Scientist: What is the target, and where on it does the antibody sit? The target is the Mth938 domain-containing protein from the seahorse Hippocampus comes, possibly just one domain of it.
Target sequence: MSSPEIVSLSWGRMAVKGAPSPYKDCKVWPGGSRAWDWRETGTEHRPGVQVADVQEVLDKGVDLLLIGRGMNMALQVPPSTVERVTATGVQVRVLQTEAAVAEYNRLARGGANVGGVFHSTC
The starting design is an antibody Fv, a heavy and a light variable domain.
Starting heavy and light chains: VH: QVQLQQSGPELVRPGVSVKISCKGSGYNFTNSLIHWVKQSHAESLEWIGVINPKDGDTNYNQKFKDKATMTVDISSSTAYLELARLTSEDSAIYYCARQVANRGYLRYWGQGTLVTVSS VL: DIVMTQTPKFLLVSAGDKVTITCKASQSVLKSITWYQQKPGQSPKLLIYYTSRRATGVPDRFTGSGYGTDFTFTISTVQAEDLAVYFCQQKLFYPNTFGGGTKVEIK

Predicted complex (target, then binder):
């Protein structure tokens, strides 16, 4: 299974190859994607992304996790969240969402074992 | 304590198949990925592939795609590697190794299964 | 496939010597490198993951460093029990390729 390409990104809308409809925020992993619904974990812009938000992607055995922290970078990503993930031997890249999607697609096209969570608004 | 116990040595003729087992204990079997690795000699490790016991999803090294089949039996917490149409080039030690879900490394390894293909 | 070129192939050293082993990846693997030790008759044992993090119970004489394509593994003061073959492995790309190994012997 390979990491699916994110075929379009605009404010509040992300299309992923193989997905039946676009997402507002999304999770992607080798072989799949789904909506990233912050209500599942209680996440807010502050204090930001929790390990619980990325656990499903990590459980797929990815070697690199991309976090798109918003088009205006409003979503916080606590250093403690990054450290908890990297301590396990999984790399984390935290970027503005357009940059995160570009890097994700580059790696996915190159065959990397990459996943991500992406916030497409603020 | 986490253990991966592999089946015993196999001495087989060319052209037959062999099925190696790897029984996990001391952890939740579905919370880990199982990797298979071939060692042809002391300085040659080759990655065969990985299987996720939770959904049966696999990723094979293309080199082994027509040689190896990975399966799991969740009820017995056992992973299997089947090697088809054996030749002398398949003589090796085969290891299973556990990647804990959300970890990027192989901490726990089975003891290895020696497969010897003689003509 | 990512080719991992591991050097040297063989080291004969005295107890207390510094051992340095290198792996070069054919393209960037970022920090996705693990190092294993395999003693005679045993399974591989994880020593270092994420380029530089020691696995639990691994003595601090074992260290790793690098980024991208060039990686180094060091034993600062080699002990008699460190006689083994050492392997690097990249894990960013499938297949997760190994280096060719370095046999370390203690005289």
């Amino acid at each position: 299974m390979s990491s699916p390409e994110i075929v379009s990104l605009s404010w509040g809308r992300m299309a992923v190859k193989g997905a039946p409809s676009p997402y507002k925020d999304c999770k992607v992993w080798p072989g799949g994607s789904r909506a990233w619904d912050w209500r599942e974990t209680g996440t807010e812009h502050r204090p930001g992304v929790q390990v619980a938000d990325v656990q499903e992607v990590l459980d797929k055995g990815v070697d690199l996790l991309l976090i798109g922290r918003g088009m205006n970078m409003a979503l916080q990503v606590p250093p403690s969240t990054v450290e908890r993930v990297t301590a396990t031997g999984v790399q984390v890249r935290v970027l503005q969402t357009e940059a995160a999607v570009a890097e994700y697609n580059r790696l996915a096209r190159g065959g990397a074992n990459v996943g991500g969570v992406f916030h497409s608004t603020c | 304590q986490v253990q991966l116990q592999q089946s015993g040595p196999e001495l087989v003729r060319p052209g037959v198949s062999v099925k190696i087992s790897c029984k996990g204990s001391g952890y939740n079997f579905t919370n880990s990925l199982i990797h298979w690795v071939k060692q042809s000699h002391a300085e040659s490790l080759e990655w065969i592939g990985v299987i996720n016991p939770k959904d049966g999803d696999t990723n094979y090294n293309q080199k082994f795609k027509d040689k190896a089949t990975m399966t799991v039996d969740i009820s017995s917490s056992t992973a299997y590697l089947e090697l088809a149409r054996l030749t002398s080039e398949d003589s090796a030690i085969y290891y299973c190794a556990r990647q804990v879900a959300n970890r990027g490394y192989l901490r726990y390894w089975g003891q290895g299964t020696l497969v010897t293909v003689s003509s | 496939d990512i080719v991992m070129t591991q050097t040297p192939k063989f080291l004969l050293v005295s107890a207390g010597d510094k051992v340095t082993i290198t792996c070069k990846a054919s393209q960037s693997v970022l920090k996705s490198i693990t190092w294993y030790q395999q003693k005679p008759g045993q399974s591989p044992k994880l020593l270092i993951y994420y380029t530089s993090r020691r696995a639990t119970g691994v003595p601090d004489r074992f260290t790793g460093s690098g980024y991208g394509t060039d990686f180094t593994f060091t034993i600062s003061t080699v002990q008699a029990e460190d006689l083994a073959v050492y392997f690097c492995q990249q894990k960013l790309f499938y297949p997760n390729t190994f280096g060719g190994g370095t046999k370390v012997e203690i005289k």

Colleague: The site mixes helix ends, strands and loops. It runs from M1 through Q55 to L64, along E83 to R93, and across to a loop at G110 to N113. Acidic residues D59, D63 and E83 sit among greasy ones such as L58 and L64, with exposed backbone between them. The heavy chain covers M1, the L58 to K60 stretch and T88, while the light chain covers T86 to Q91, L64 and the G110 loop. Antibody residues are numbered sequentially along each chain. Nothing here was measured at the bench: the structures and the binding effects are all computed.

Scientist: Start with heavy CDR-H2, N to S at position 59. That asparagine makes only slight contact with target M1. What does the substitution do?

Colleague: It is predicted to impair binding, so the starting design remains the current lead. The S59 side chain hydrogen-bonds to the backbone of M1, and heavy Q99 gains a similar bond to G61. However, heavy D55 loses its salt bridge with target K60. That lost charge pair may contribute, but the contacts don't settle it.

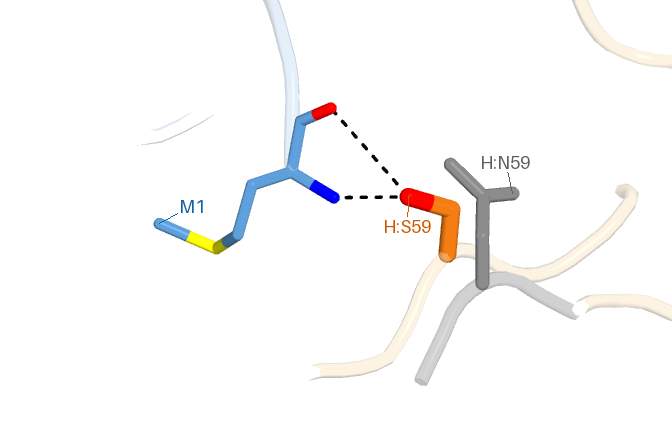
Heavy N to S at position 59 beside target M1, with the old side chain in gray, the new one in orange and the target in blue. In every panel, a dashed line is a polar contact in that particular model; the description keeps to bonds found in a majority of the models.

Scientist: Next is light CDR-L3, L to I at position 92. The leucine packs against target L64 and A112 and pairs backbone to backbone with N113.

Colleague: This variant ranks about level with the current lead, which stays. I92 keeps L64 and the N113 pairing but gives up A112. Elsewhere, light K91 gains a salt bridge with target D63, while heavy D55 again loses K60 and light F93 loses G111. The two side chains are similar in size and greasiness, which probably explains the small effect.

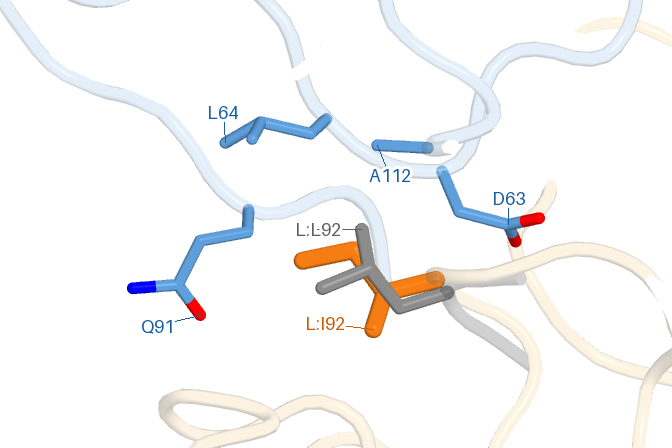
Light L to I at position 92, with target D63, L64, Q91 and A112.

Scientist: In light CDR-L2, take R to G at position 53. The arginine side chain hydrogen-bonds to the backbone of target T86 and rests against that residue.

Colleague: Predicted affinity is lower, and the current lead holds. The model doesn't place G53 confidently enough to read any contacts. Glycine has no side chain to replace the arginine's bond or its packing, which is the likely reason.

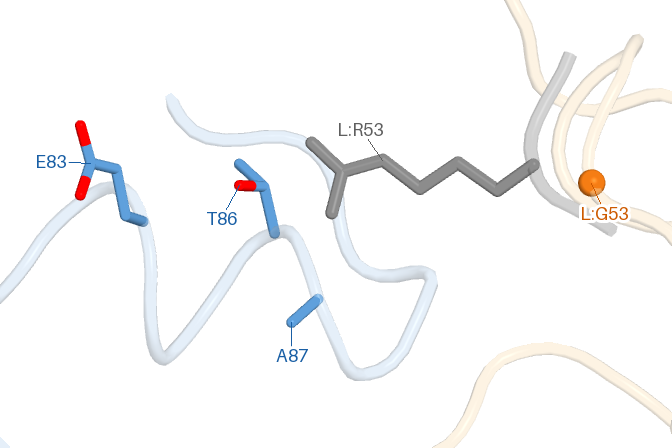
Light R to G at position 53, near target E83, T86 and A87.

Scientist: Now heavy CDR-H3, N to M at position 102. The asparagine packs on target L58, pairs with its backbone, and sends a backbone hydrogen bond to T88.

Colleague: The substitution is computed to be unfavorable, so it isn't kept. M102 still bonds to T88 through its backbone, but it leaves L58 and packs on Q55 instead. Light Y50 also loses its packing on T86. The longer side chain probably disturbs the fit against L58.

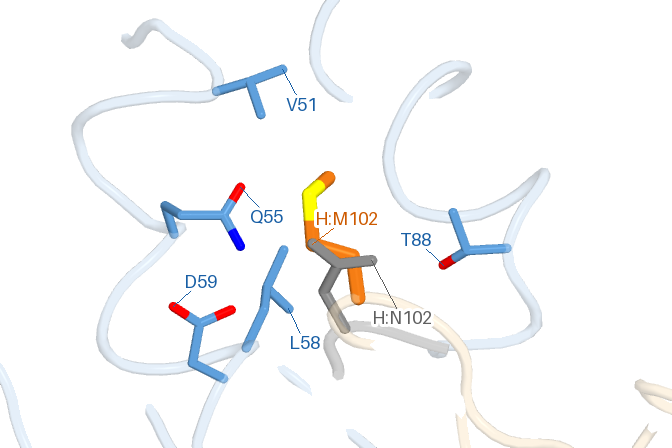
Heavy N to M at position 102, with target V51, Q55, L58, D59 and T88.

Scientist: One residue along, R to K at heavy position 103. The arginine packs on target T88.

Colleague: No real difference is predicted, and the current lead stays. K103 only grazes T88 and V90. Light K91 picks up D63, and heavy D55 loses K60. That last loss also appeared in the level-ranked light I92 variant, so it can't be decisive by itself. Both side chains are long and positive, which may be why the swap is tolerated.

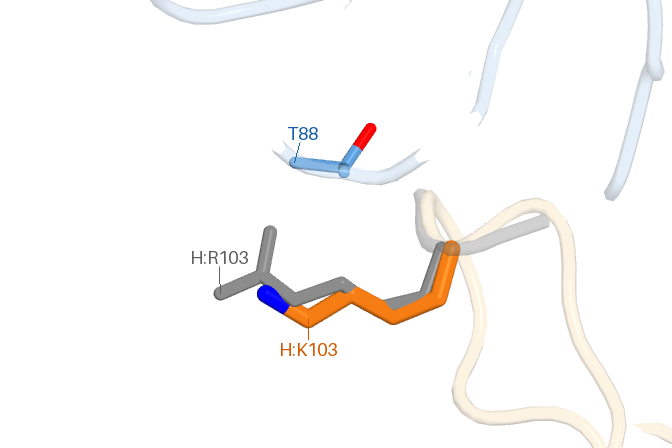
Heavy R to K at position 103, beside target T88.

Scientist: The next variant combines four substitutions: heavy N to S at position 102 and G to S at 104, with light K to R at 91 and F to Y at 93. Heavy N102 has the L58 and T88 contacts already described, and G104 pairs with the backbone of T88. Light K91 hardly reaches D63, and F93 packs along G110, G111 and A112.

Colleague: It outperforms the current lead in silico and replaces it, carrying all four forward. S102 and Y93 keep the contacts of the residues they replace. S104 keeps the T88 pairing, adds a hydrogen bond to D63, and packs on G89 and V90. R91 forms a salt bridge with D63. The new polar and charged contacts to that aspartate plausibly help, but the four came together, so none can be credited alone.

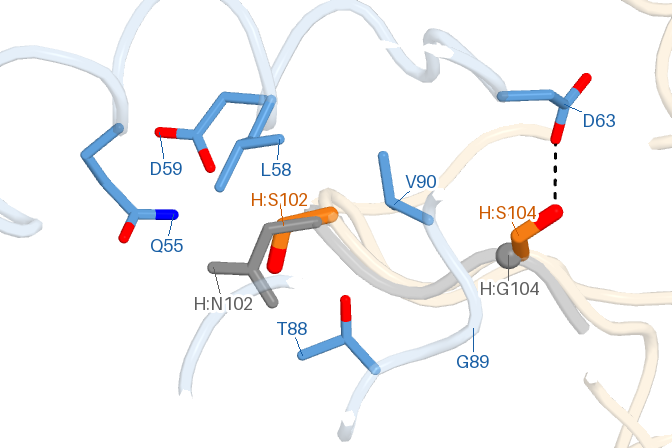
Heavy N to S at position 102 and G to S at position 104, with target Q55, L58, D59, D63, T88, G89 and V90.

Scientist: On that background, light CDR-L1 goes from L to F at position 30. The leucine packs on target L64 and Q91.

Colleague: This one ranks better and becomes the current lead. F30 keeps both neighbors and extends onto R93. A larger, flat aromatic surface probably covers more of this strand region.

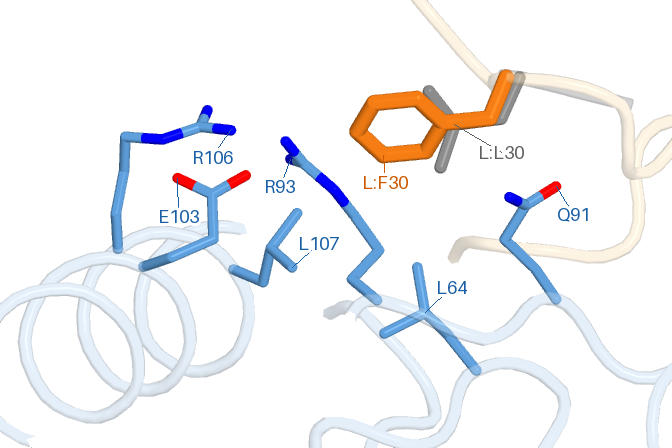
Light L to F at position 30, with target L64, Q91, R93, E103, R106 and L107.

Scientist: What about S to L at light position 32? In the current lead, the serine just brushes target D63 and Q91.

Colleague: It is predicted to improve binding, and L32 is carried forward. The leucine packs properly on both D63 and Q91, and light R53 gains hydrogen bonds to the side chain and backbone of T86. The added greasy bulk likely fills space that serine left thinly covered.

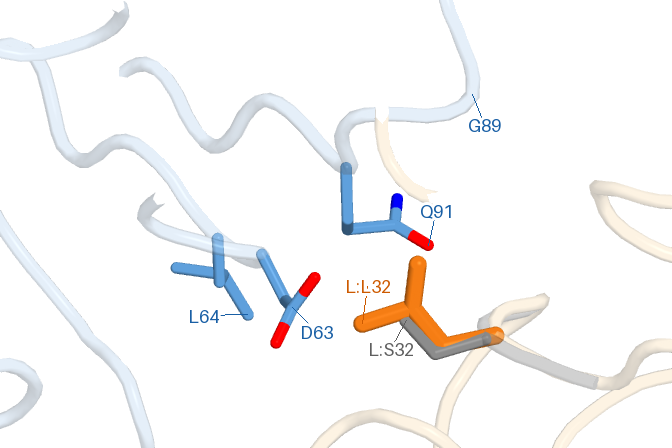
Light S to L at position 32, with target D63, L64, G89 and Q91.

Scientist: Back in heavy CDR-H3, Y to R at position 105. The tyrosine packs on target T88.

Colleague: The two designs rank about equally, so the current lead keeps its tyrosine. R105 trades the packing for a side-chain hydrogen bond to the T88 backbone. One contact seems to make up for the other.

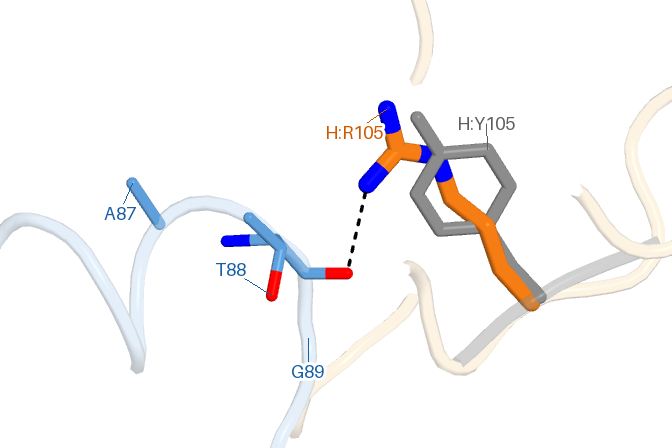
Heavy Y to R at position 105, with target A87, T88 and G89.

Scientist: Another group of four: heavy L to G at position 33, D to S at 57 and S to N at 104, plus light Y to F at 50. Heavy L33 lightly touches K60 and G61, while D57 packs on M1 and hydrogen-bonds to its backbone. S104 bonds to D63, packs there and on G89 and V90, and pairs with T88. Light Y50 lies over T86, G89, V90 and Q91.

Colleague: Predicted affinity is much lower, and none of the four is kept. The model gives no reliable placement at any of these positions, so there are no new contacts to interpret. The result can't be assigned to a single substitution.

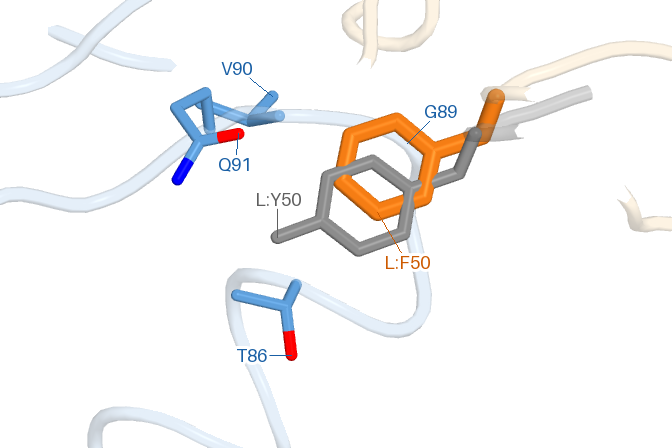
Light Y to F at position 50, with target T86, G89, V90 and Q91.

Scientist: Return to light position 32, now L to I. The leucine packs on target D63 and Q91.

Colleague: The isoleucine variant underperforms in silico, so L32 stays. I32 keeps both contacts and even reaches L64, so the contact list doesn't explain the drop. The branched shape may simply fit less well.

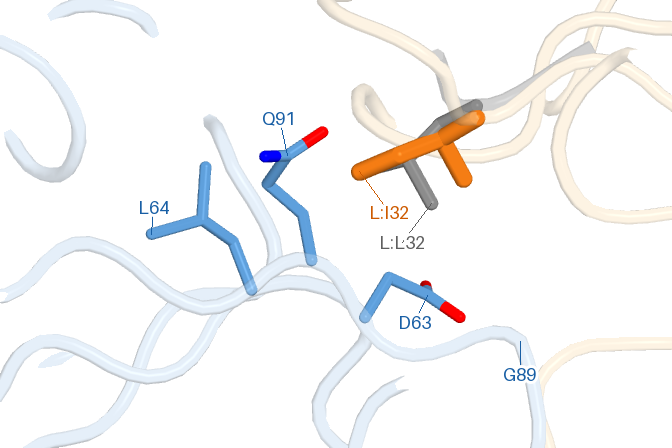
Light L to I at position 32, with target D63, L64, G89 and Q91.

Scientist: Four more together: heavy L to F at position 33, S to D at 102 and Y to R at 105, with light F to L at 30. Heavy L33 lightly touches K60 and G61, S102 packs on L58 and bonds to T88 through its backbone, and Y105 packs on T88. Light F30 covers L64, Q91 and R93.

Colleague: The set is computed to be strongly unfavorable, and the current lead stands. F33 packs on K60 and G61, and R105 bonds to the T88 backbone. D102 hydrogen-bonds to Q55 but brings its negative charge close to target D59, while L30 loses R93. Repulsion at D59 is a plausible cost. Y105R alone ranked level on this same lead, but the other shares can't be separated.

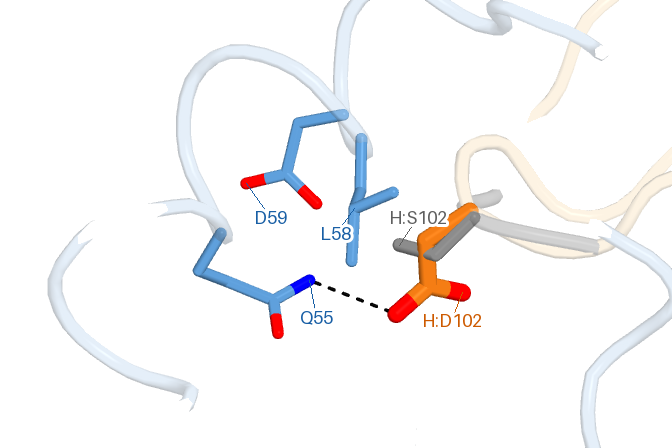
Heavy S to D at position 102, with target Q55, L58 and D59.

Scientist: In light CDR-L3, Y to E at position 94. The tyrosine hydrogen-bonds to target N113 and packs on it, and its backbone pairs with G111.

Colleague: It ranks far worse, leaving the current lead unchanged. E94 keeps the G111 pairing but loses N113, and light Y93 loses its packing on G111. The glutamate also sits near target D63, so two negative charges probably repel.

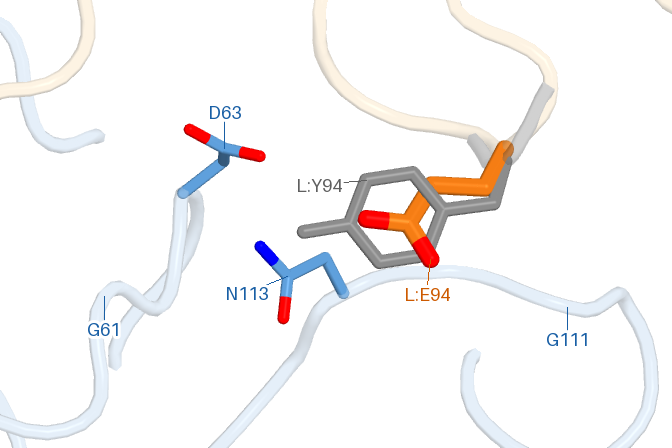
Light Y to E at position 94, with target G61, D63, G111 and N113.

Scientist: Heavy S to N at position 104, this time alone. The serine's contacts are with D63, T88, G89 and V90, as before.

Colleague: Binding is predicted to be severely impaired, so S104 remains. N104 still bonds to D63 and pairs with T88, but it loses V90. Heavy Y105 comes off T88, and light R91 loses its salt bridge with D63. Asparagine's extra size may upset a tight fit. The same substitution could account for much of the drop in the earlier group containing it, though its partners there were never tested singly.

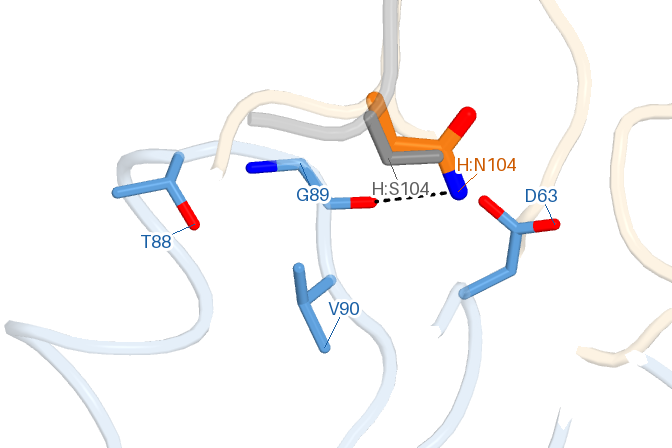
Heavy S to N at position 104, with target D63, T88, G89 and V90.

Scientist: Light position 94 again, now Y to R. The tyrosine's contacts are the N113 bond and packing, plus the G111 backbone pairing.

Colleague: Predicted affinity is higher, and R94 enters the current lead. It keeps the G111 pairing and the packing on N113, gives up the N113 hydrogen bond, and forms a salt bridge with D63. Positive charge facing that aspartate is the likely gain, the reverse of the glutamate case.

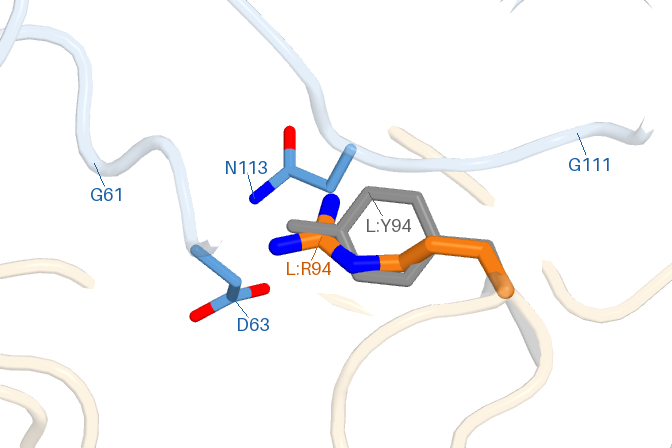
Light Y to R at position 94, with target G61, D63, G111 and N113.

Scientist: Heavy position 102 once more, S to L. The serine packs on target L58, pairs with its backbone, and bonds to T88 through its own backbone.

Colleague: This variant ranks worse, and S102 is retained. L102 packs on Q55, L58 and D59 and keeps the T88 bond, but the backbone pairing with L58 is gone. As with methionine, extra bulk probably costs that pairing.

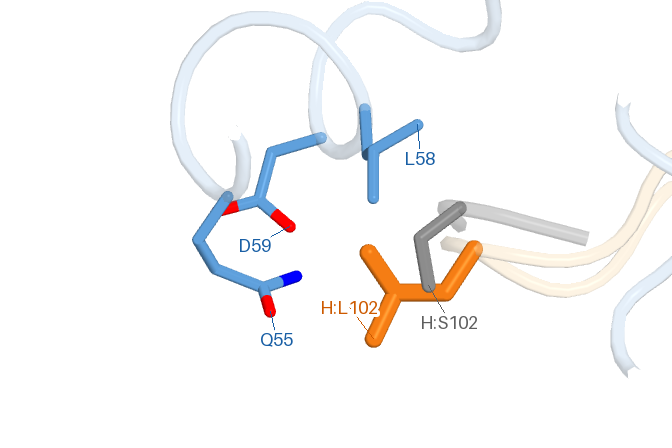
Heavy S to L at position 102, with target Q55, L58 and D59.

Scientist: And light Y to W at position 50? The tyrosine spreads over T86, G89, V90 and Q91.

Colleague: The tryptophan is predicted to impair binding, so Y50 stays. W50 holds T86 and G89 but loses V90 and Q91, and light R94 loses its salt bridge with D63. The larger ring system probably fits this patch poorly.

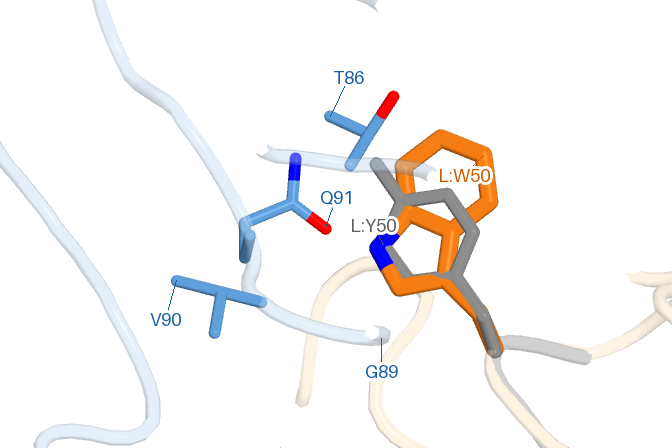
Light Y to W at position 50, with target T86, G89, V90 and Q91.

Scientist: Which design comes out on top?

Colleague: The one with heavy S102 and S104 and light F30, L32, R91, Y93 and R94. It ranks far better than the starting design, and its interface is modelled with confidence.
Final heavy and light chains: VH: QVQLQQSGPELVRPGVSVKISCKGSGYNFTNSLIHWVKQSHAESLEWIGVINPKDGDTNYNQKFKDKATMTVDISSSTAYLELARLTSEDSAIYYCARQVASRSYLRYWGQGTLVTVSS VL: DIVMTQTPKFLLVSAGDKVTITCKASQSVFKLITWYQQKPGQSPKLLIYYTSRRATGVPDRFTGSGYGTDFTFTISTVQAEDLAVYFCQQRLYRPNTFGGGTKVEIK

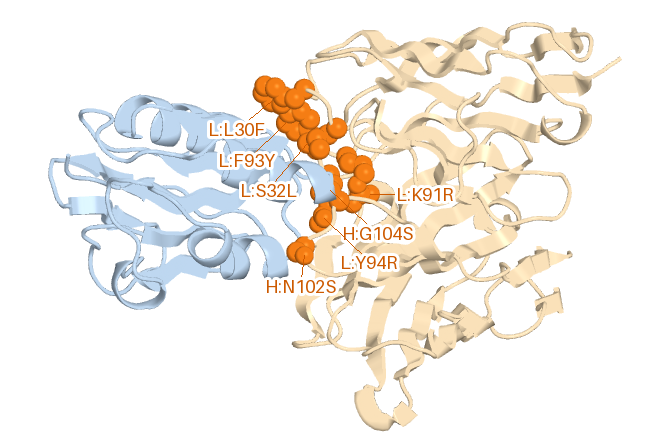
The whole final complex, with the target in pale blue, the binder in pale orange, and side chains that differ from the start as orange spheres.

Scientist: So what does this target want from a binder?

Colleague: The predictions favor positive charge facing D63. Light R94 shows this by itself, and light R91 fits the pattern, though it arrived in a group. Acids do badly here: glutamate at light 94 is strongly disfavored, and aspartate at heavy 102, near D59, appears only in a failing group.

Heavy CDR-H3 favors small residues where it lies close to the target. At 102, methionine and leucine both rank worse than the smaller residues they replace, and both lose the L58 backbone pairing. At 104, serine suits the space beside D63 and G89, while asparagine does not. Heavy 103 and 105 are more forgiving.

On the light chain, the predictions favor an aromatic at 30 over L64, Q91 and R93, and leucine at 32 rather than serine or isoleucine. Tyrosine at 50 is preferred to tryptophan, and arginine at 53 to glycine, since its side chain holds T86. Position 92 accepts leucine or isoleucine. Above all, they favor keeping the backbone pairings with L58, T88, G111 and N113, and avoiding bulk that disturbs them.